A phenylalanine on the target's last helix sits at the centre of this site, with greasy binder side chains gathered around its ring. The target is the cyanophage baseplate Pam3 plug gp18 domain-containing protein, and its partner is a 93-residue minibinder. Every structure and outcome here is a computed prediction, untested by experiment.

Target sequence: MTPLNFQAGFTDQTLQAVFDDTPVSLRLRWNERFGFWSLGIYDRESVPIITGVKLVQNYPLLKNFSLDNFTGDLYFIRTYGEKTRPDIDSIGGDHLLLYASKEEINEFISTNG

Starting binder: QELRFSLRELFRLFKKILKEEFKKKGIDPQTALFIAFLAMKETAKEETGSDSMDVEYSEEIVKKIIRKMVKRLGLSEKFSDELIDYVFKKKRQ

Here is the predicted structure of the unmutated complex.
């Protein structure tokens, strides 16, 4: 799995990562008006792969999309505390965004089974 | 004789207890088990350089994995001690 270590204190930041051997650029923005984190994923040419992904807690964020670039999924997970939904302080704080490959997801399913 | 565990075996031994503990906290059990699974593998990779499900680890490494996993899950040190005792008792049976 790939933890995505966005820093606290920024309402707009970019991070480079590799999903399934595919380099990607991630842009994380706080939506002040509606109070949620929004993620955009871009290829190495800065072409959008998917944008406007709302960071919802404990849900496979890419579940309903068919992307050619990678086959895993993203999870936004509370690692401590008692929040029932993310807030502006979740990034670099009590939430972690991570990418799990399809192989890791399948390995969990077979082990849990 | 010293016990050895694979991550596959560890997960199967402790998943019911973790599931019950997270139910008490109002967390969806399947999501909690997936997070615990990922935390276990990440901890094993940090401690040993491998997250293989079938390589066997020493008692010392297994205890470190359980303690760090439990801490990452926001559960108490007392719970990690209880989980270690349970897993080692079951393995000896």

At the outset, binder residues Phe11 in helix 1 and Leu33, Phe34 and Phe37 in helix 2 surround that residue, target Phe108. Binder Lys41 forms a salt bridge with target Glu107. From here on, residues belong to the binder unless marked as the target's.

## Positions 34 and 42

Q: True or false: Phe34→Met with Glu42→Met strengthens predicted binding.

A: True, and both edits carry forward. In helix 2, Met34 keeps target Tyr75, Ile105 and Phe108 but gives up Ala100. Met42 still meets target Met1 and adds target Leu96, while Lys15 gains a hydrogen bond to target Asn112. Flexible, nonpolar chains plausibly suit this greasy surface, though either edit could be responsible.

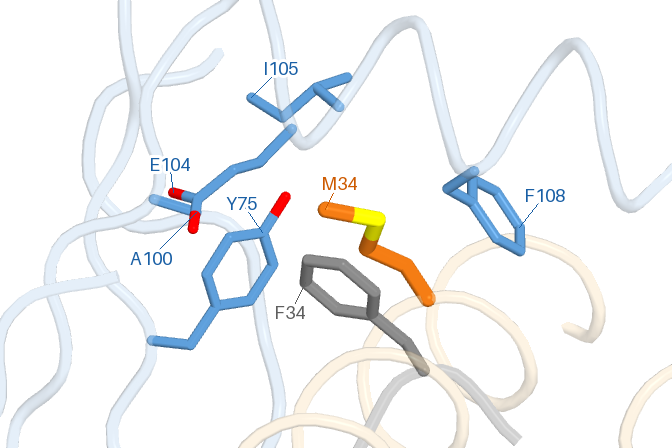
Phe34→Met near target Tyr75, Ile105 and Phe108, with the old side chain gray, the new orange and the target's residues blue. In every panel, a dashed line is a polar contact in that particular model; some don't hold up in repeat predictions, and the text doesn't count them.

## Positions 32 and 58

Q: Could you tell me whether Ala32→Gly with Ser58→Asp tends to improve or spoil modelled binding?

A: It seems to do neither, so the running best stays. Neither position, one in helix 2 and one in a loop, steadily touches the target before or after.

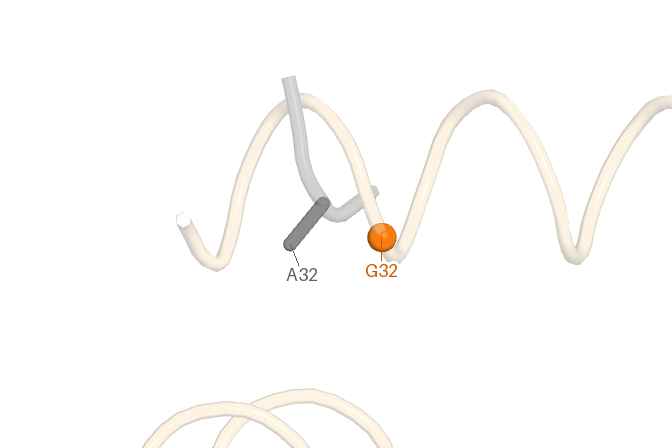
Ala32→Gly, with no target residue close enough to draw.

## Positions 12 and 35

Q: Is Arg12→Ala with Ile35→Met predicted to outperform the running best?

A: No, it falls far short. Arg12 had hydrogen-bonded to the backbone of target Thr111, and Ile35 had rested against target Asn58 and Ile77. The variant cannot be placed reliably, so which contact suffers is unknown.

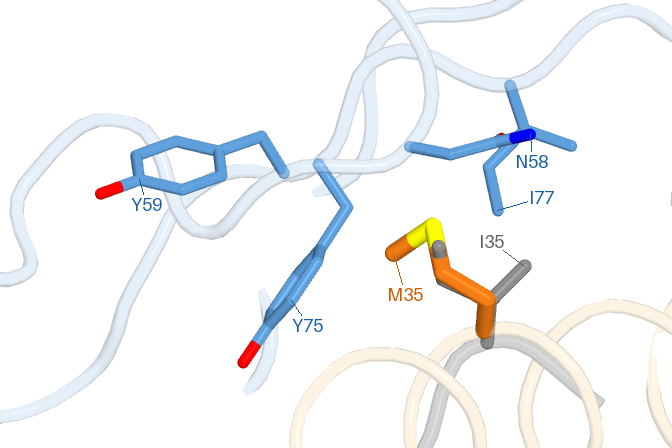
Ile35→Met beside target Asn58, Tyr75 and Ile77.

## Positions 11 and 34

Q: Is predicted binding gained or reduced with Phe11→His and Met34→Gln?

A: Greatly reduced, with no dependable bound arrangement. Both old side chains lay against target Phe108, and Phe11 also met target Thr111 and Asn112. Polar replacements probably cover that ring poorly, although their separate effects are unknown.

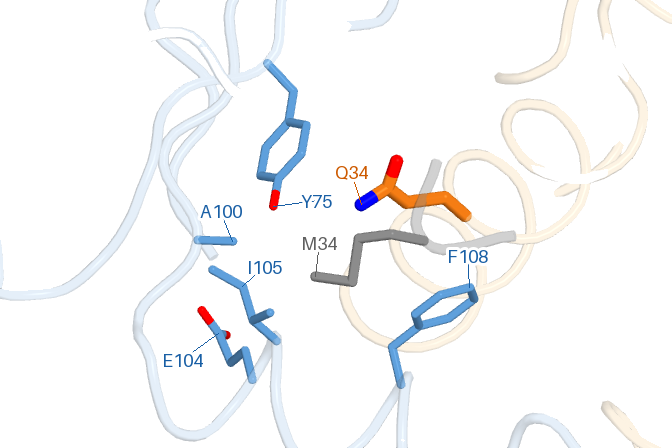
Met34→Gln near target Tyr75, Ile105 and Phe108.

## Positions 34 and 37

Q: Would we regret ordering Met34→Phe with Phe37→Tyr?

A: Probably; predicted binding gets far worse, and the binder's placement becomes uncertain. Phe37 had lain across target Glu107, Phe108 and Thr111. Since the starting design accommodates Phe34, suspicion falls on tyrosine's added hydroxyl, but a paired change cannot prove it.

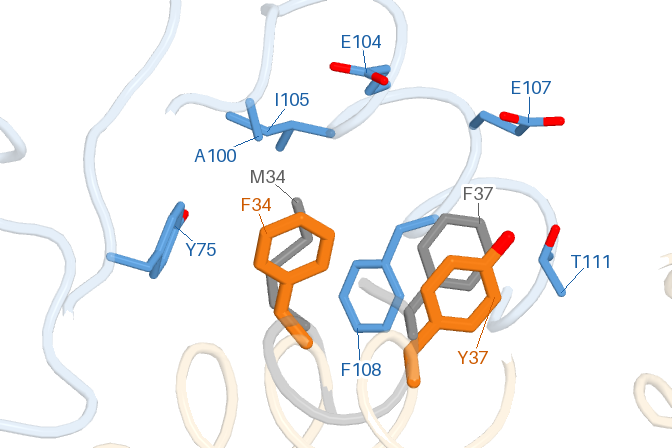
Met34→Phe and Phe37→Tyr with target Tyr75, Glu107, Phe108 and Thr111.

## Positions 8 and 34

Q: True or false: Arg8→Ala with Met34→Gly strengthens computed binding.

A: False; it weakens sharply, leaving no trustworthy complex. Arg8, in helix 1, only grazed target Thr111, whereas Met34 nestled among target Tyr75, Ile105 and Phe108. Glycine removes that side chain and can loosen a helix, making it the likelier, though unproven, cause.

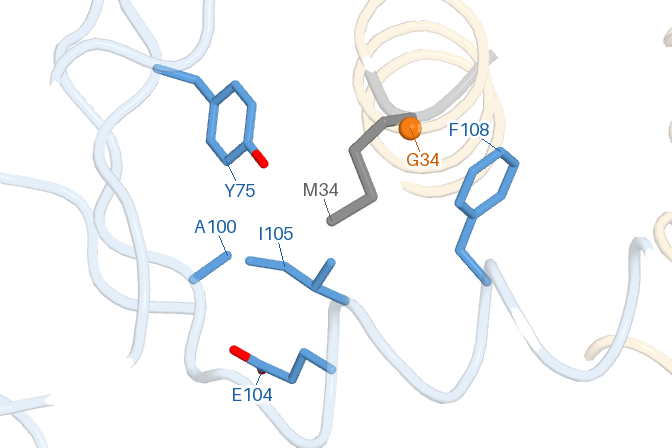
Met34→Gly facing target Tyr75, Ile105 and Phe108.

## Position 37

Q: Would you expect Phe37→Trp to improve or spoil binding?

A: It is predicted to spoil it. Phenylalanine fitted against target Glu107, Phe108 and Thr111, but with tryptophan no clear fit emerges. The larger ring may be too bulky here.

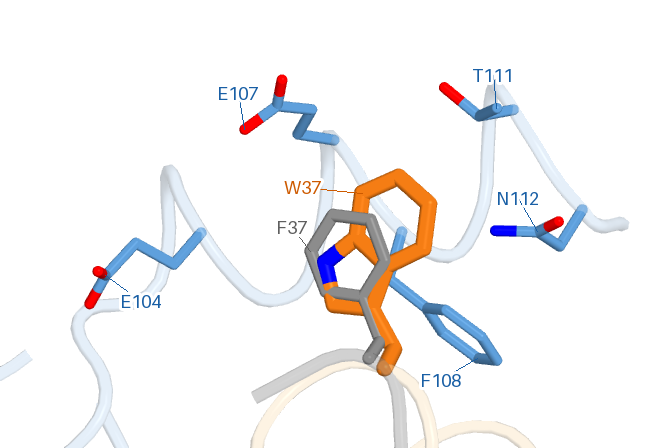
Phe37→Trp beside target Glu107, Phe108 and Thr111.

## Position 35

Q: Is it fair to say that Ile35→Phe beats the running best?

A: No, predicted binding is on par, and Ile35 stays. The ring keeps target Ile77 and trades target Asn58 for Met1, Leu96 and Leu98, while binder Thr31 also reaches target Ile77. Extra contacts need not mean a better design.

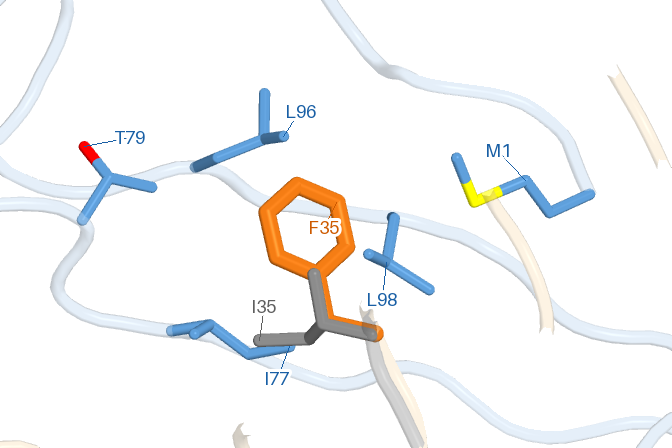
Ile35→Phe near target Met1, Ile77, Leu96 and Leu98, with the old binder laid onto the new pose.

## Positions 37 and 72

Q: Does modelled binding rise or fall with Phe37→Leu and Arg72→Tyr?

A: It falls, and the new contacts cannot be read with confidence. Arg72, in helix 3, merely brushed target Arg78 and Thr79. Leucine may cover the target helix less well than Phe37's flat ring, though either edit could contribute.

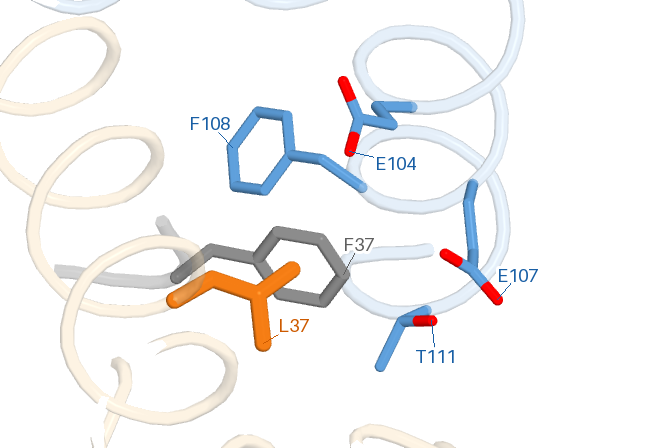
Phe37→Leu near target Glu107, Phe108 and Thr111, with the variant laid onto the earlier pose.

## Positions 27 and 39

Q: Is Ile27→Gln with Ala39→Gln an order we would regret?

A: No, predicted binding improves greatly, and this becomes the running best. In helix 2, Gln39 hydrogen-bonds to the backbone of target Arg78, where alanine made no steady contact. Loop position 27 loses a faint touch on target Asn58. Elsewhere, Arg12 gains a bond to the backbone of target Ser110, Lys15 trades a bond to target Asn112 for packing, and Met42 leaves target Met1. Glutamine's reach at 39 is an attractive explanation, but the edits are not separated.

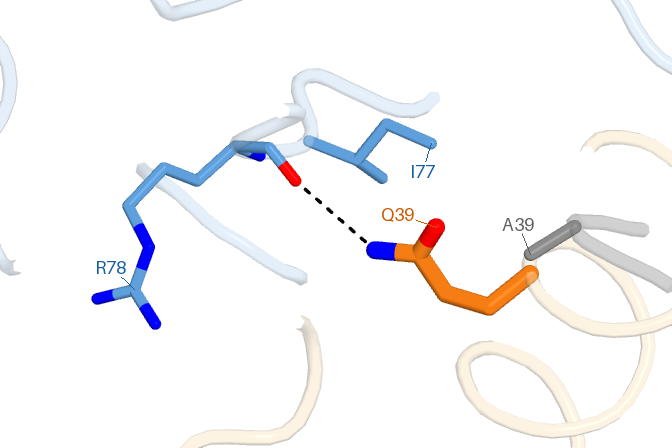
Ala39→Gln beside target Ile77 and Arg78.

## Position 45

Q: True or false: Lys45→Leu strengthens predicted binding.

A: True, and Leu45 is kept. Neither side chain at this helix 2 position steadily touches the target. Lys41 now meets target Met1 and Lys15 bonds to the backbone of target Thr111, while Arg12 loses its backbone bonds. These shifts do not clearly explain the gain.

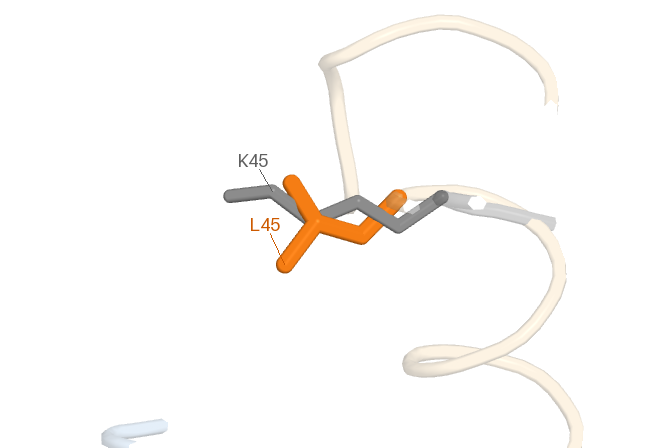
Lys45→Leu, with no target residue near enough to show.

## Positions 17 and 43

Q: Can anyone say whether Ile17→Glu with Thr43→Ile tends to help or harm computed binding?

A: It tends to help, and both edits join the running best. These positions, in helices 1 and 2, make no steady target contact before or after. Arg12 recovers its bonds to the backbone of target Ser110 and Thr111, as Lys15 loses its bond to the latter. Asp51 no longer sits close to target Glu104, so reduced repulsion may contribute indirectly.

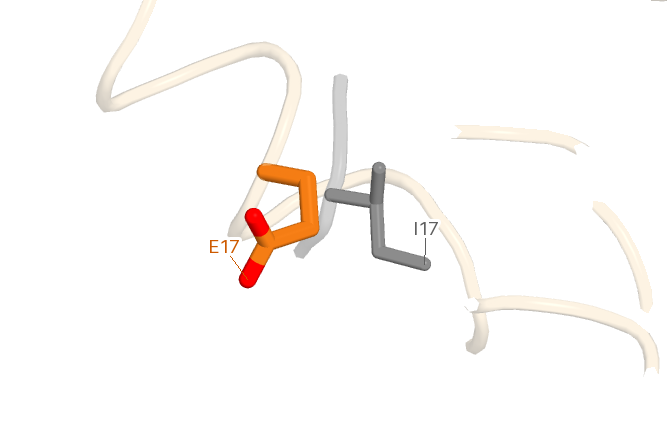
Ile17→Glu, with no target residue within drawing distance.

## Position 37 again

Q: Does Phe37→Ala outperform the running best in predicted binding?

A: No, it underperforms badly. Alanine retains target Phe108 but loses target Glu107 and Thr111, presumably because it is too short. New contacts elsewhere, including a salt bridge from Arg8 to target Glu107, do not compensate.

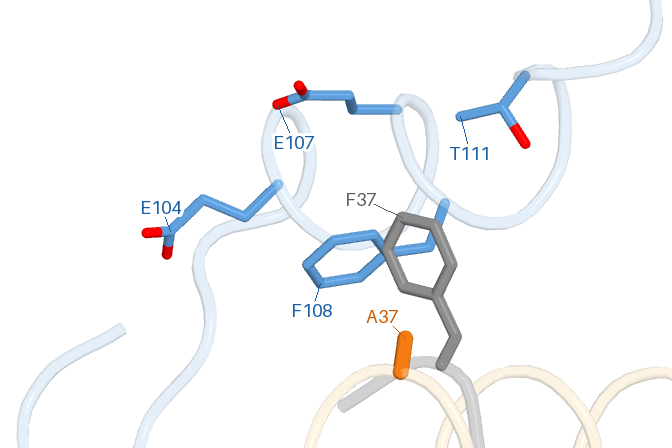
Phe37→Ala opposite target Glu107, Phe108 and Thr111.

## Positions 35 and 53

Q: Is modelled binding gained or reduced with Ile35→Met and Met53→His?

A: Much reduced. Met35 keeps target Asn58 and Tyr75 but loses Ile77. In a binder loop, His53 keeps target Glu107 but loses Thr111. Hydrogen bonds from binder Arg8 and Arg12 also disappear. Thinner packing at either edited position could be the cause.

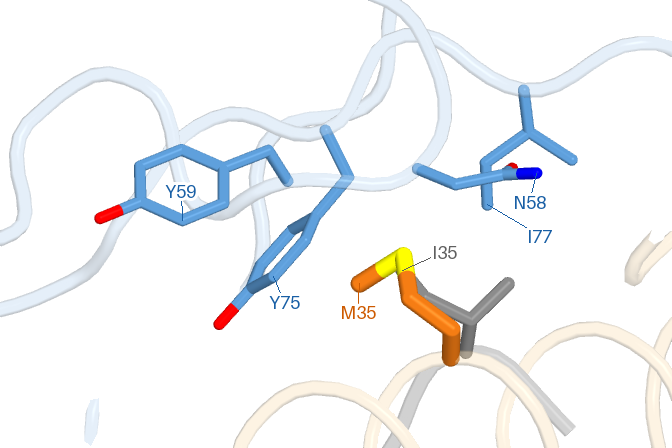
Ile35→Met among target Asn58, Tyr59, Tyr75 and Ile77.

## Positions 12 and 37

Q: Would you be sorry to have ordered Arg12→Gly with Phe37→Tyr?

A: Probably; binding is expected to worsen. Gly12 gives up arginine's hold on target Ser110 and Thr111. Tyr37 keeps target Phe108 and hydrogen-bonds to target Glu107, but no longer lies against target Thr111. The new bond apparently cannot repay the combined losses.

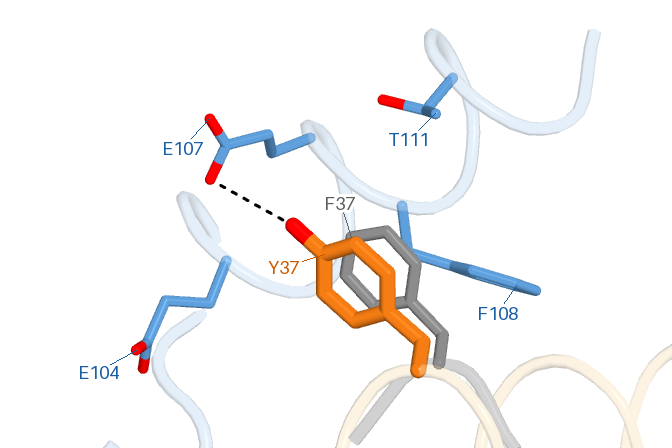
Phe37→Tyr alongside target Glu107, Phe108 and Thr111.

## Positions 12 and 39

Q: True or false: Arg12→Lys with Gln39→Leu strengthens predicted binding.

A: False; it becomes far weaker. Lys12 still touches target Thr111 but makes none of arginine's backbone bonds, and Leu39 cannot bond to target Arg78. Asp51 also returns near target Glu104. Preserving charge at 12 seems insufficient when both positions lose their hydrogen bonds.

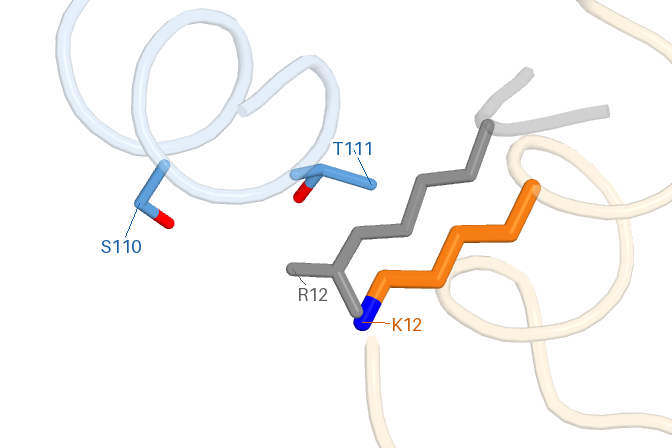
Arg12→Lys beside target Ser110 and Thr111.

## Position 15

Q: Tell me, does Lys15→Gln tend to improve or spoil modelled binding?

A: It tends to spoil it. Gln15, in helix 1, still rests on target Asn112 but loses the hydrogen bond to its backbone, and Arg12 loses its bond to target Thr111. Lysine's length and positive charge may better suit the carbonyl groups near the target's C-terminus.

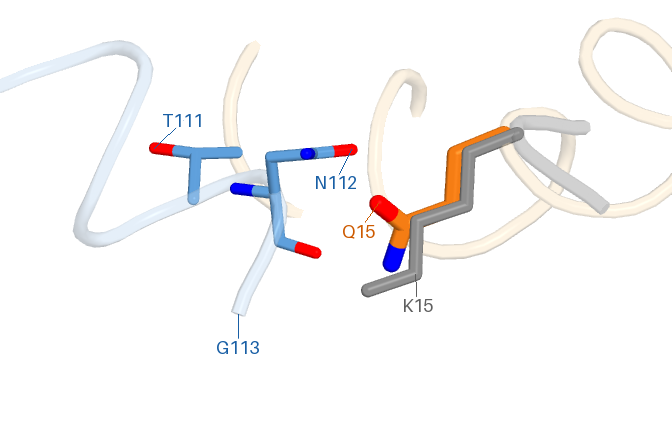
Lys15→Gln near target Thr111, Asn112 and Gly113.

## What the target wants

The overall best carries Ile17→Glu, Ile27→Gln, Phe34→Met, Ala39→Gln, Glu42→Met, Thr43→Ile and Lys45→Leu, and is predicted to bind far better than the start.

Final binder: QELRFSLRELFRLFKKELKEEFKKKGQDPQTALMIAFLQMKMIALEETGSDSMDVEYSEEIVKKIIRKMVKRLGLSEKFSDELIDYVFKKKRQ

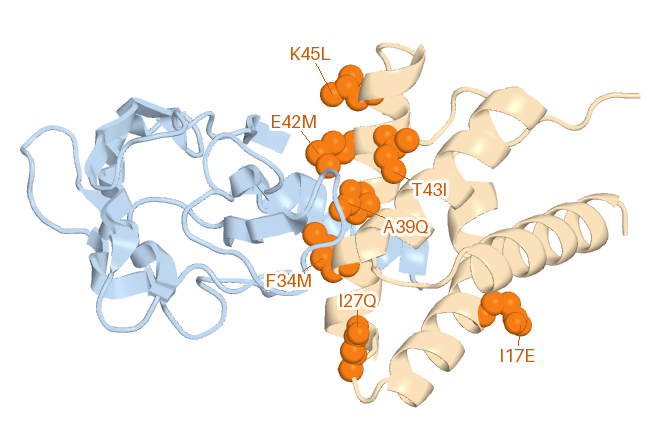
The final complex, with the target pale blue, the binder pale orange and side chains that differ from the start as orange spheres.

The predictions favor a nonpolar cluster around target Phe108, built from Phe11, Leu33, Met34 and Phe37. Position 37 is the clearest case, since tryptophan and alanine each lose to phenylalanine as single edits. Ile35, Leu38 and Met42 extend the greasy surface over the target's strands, with phenylalanine an equal alternative at 35.

Around the edge, they favor long hydrogen-bond donors that reach the target's backbone: Arg12 for target Ser110 and Thr111, Lys15 for target Asn112, and Gln39 for target Arg78. Of these, only Lys15 is tested alone. Positions without direct contact matter too, as Leu45 shows.

They argue against resizing Phe37 or swapping Lys15 for glutamine. With less certainty, because the edits come in pairs, they also discourage polar groups around target Phe108, glycine at 34, methionine at 35, and replacing Arg12 or Gln39.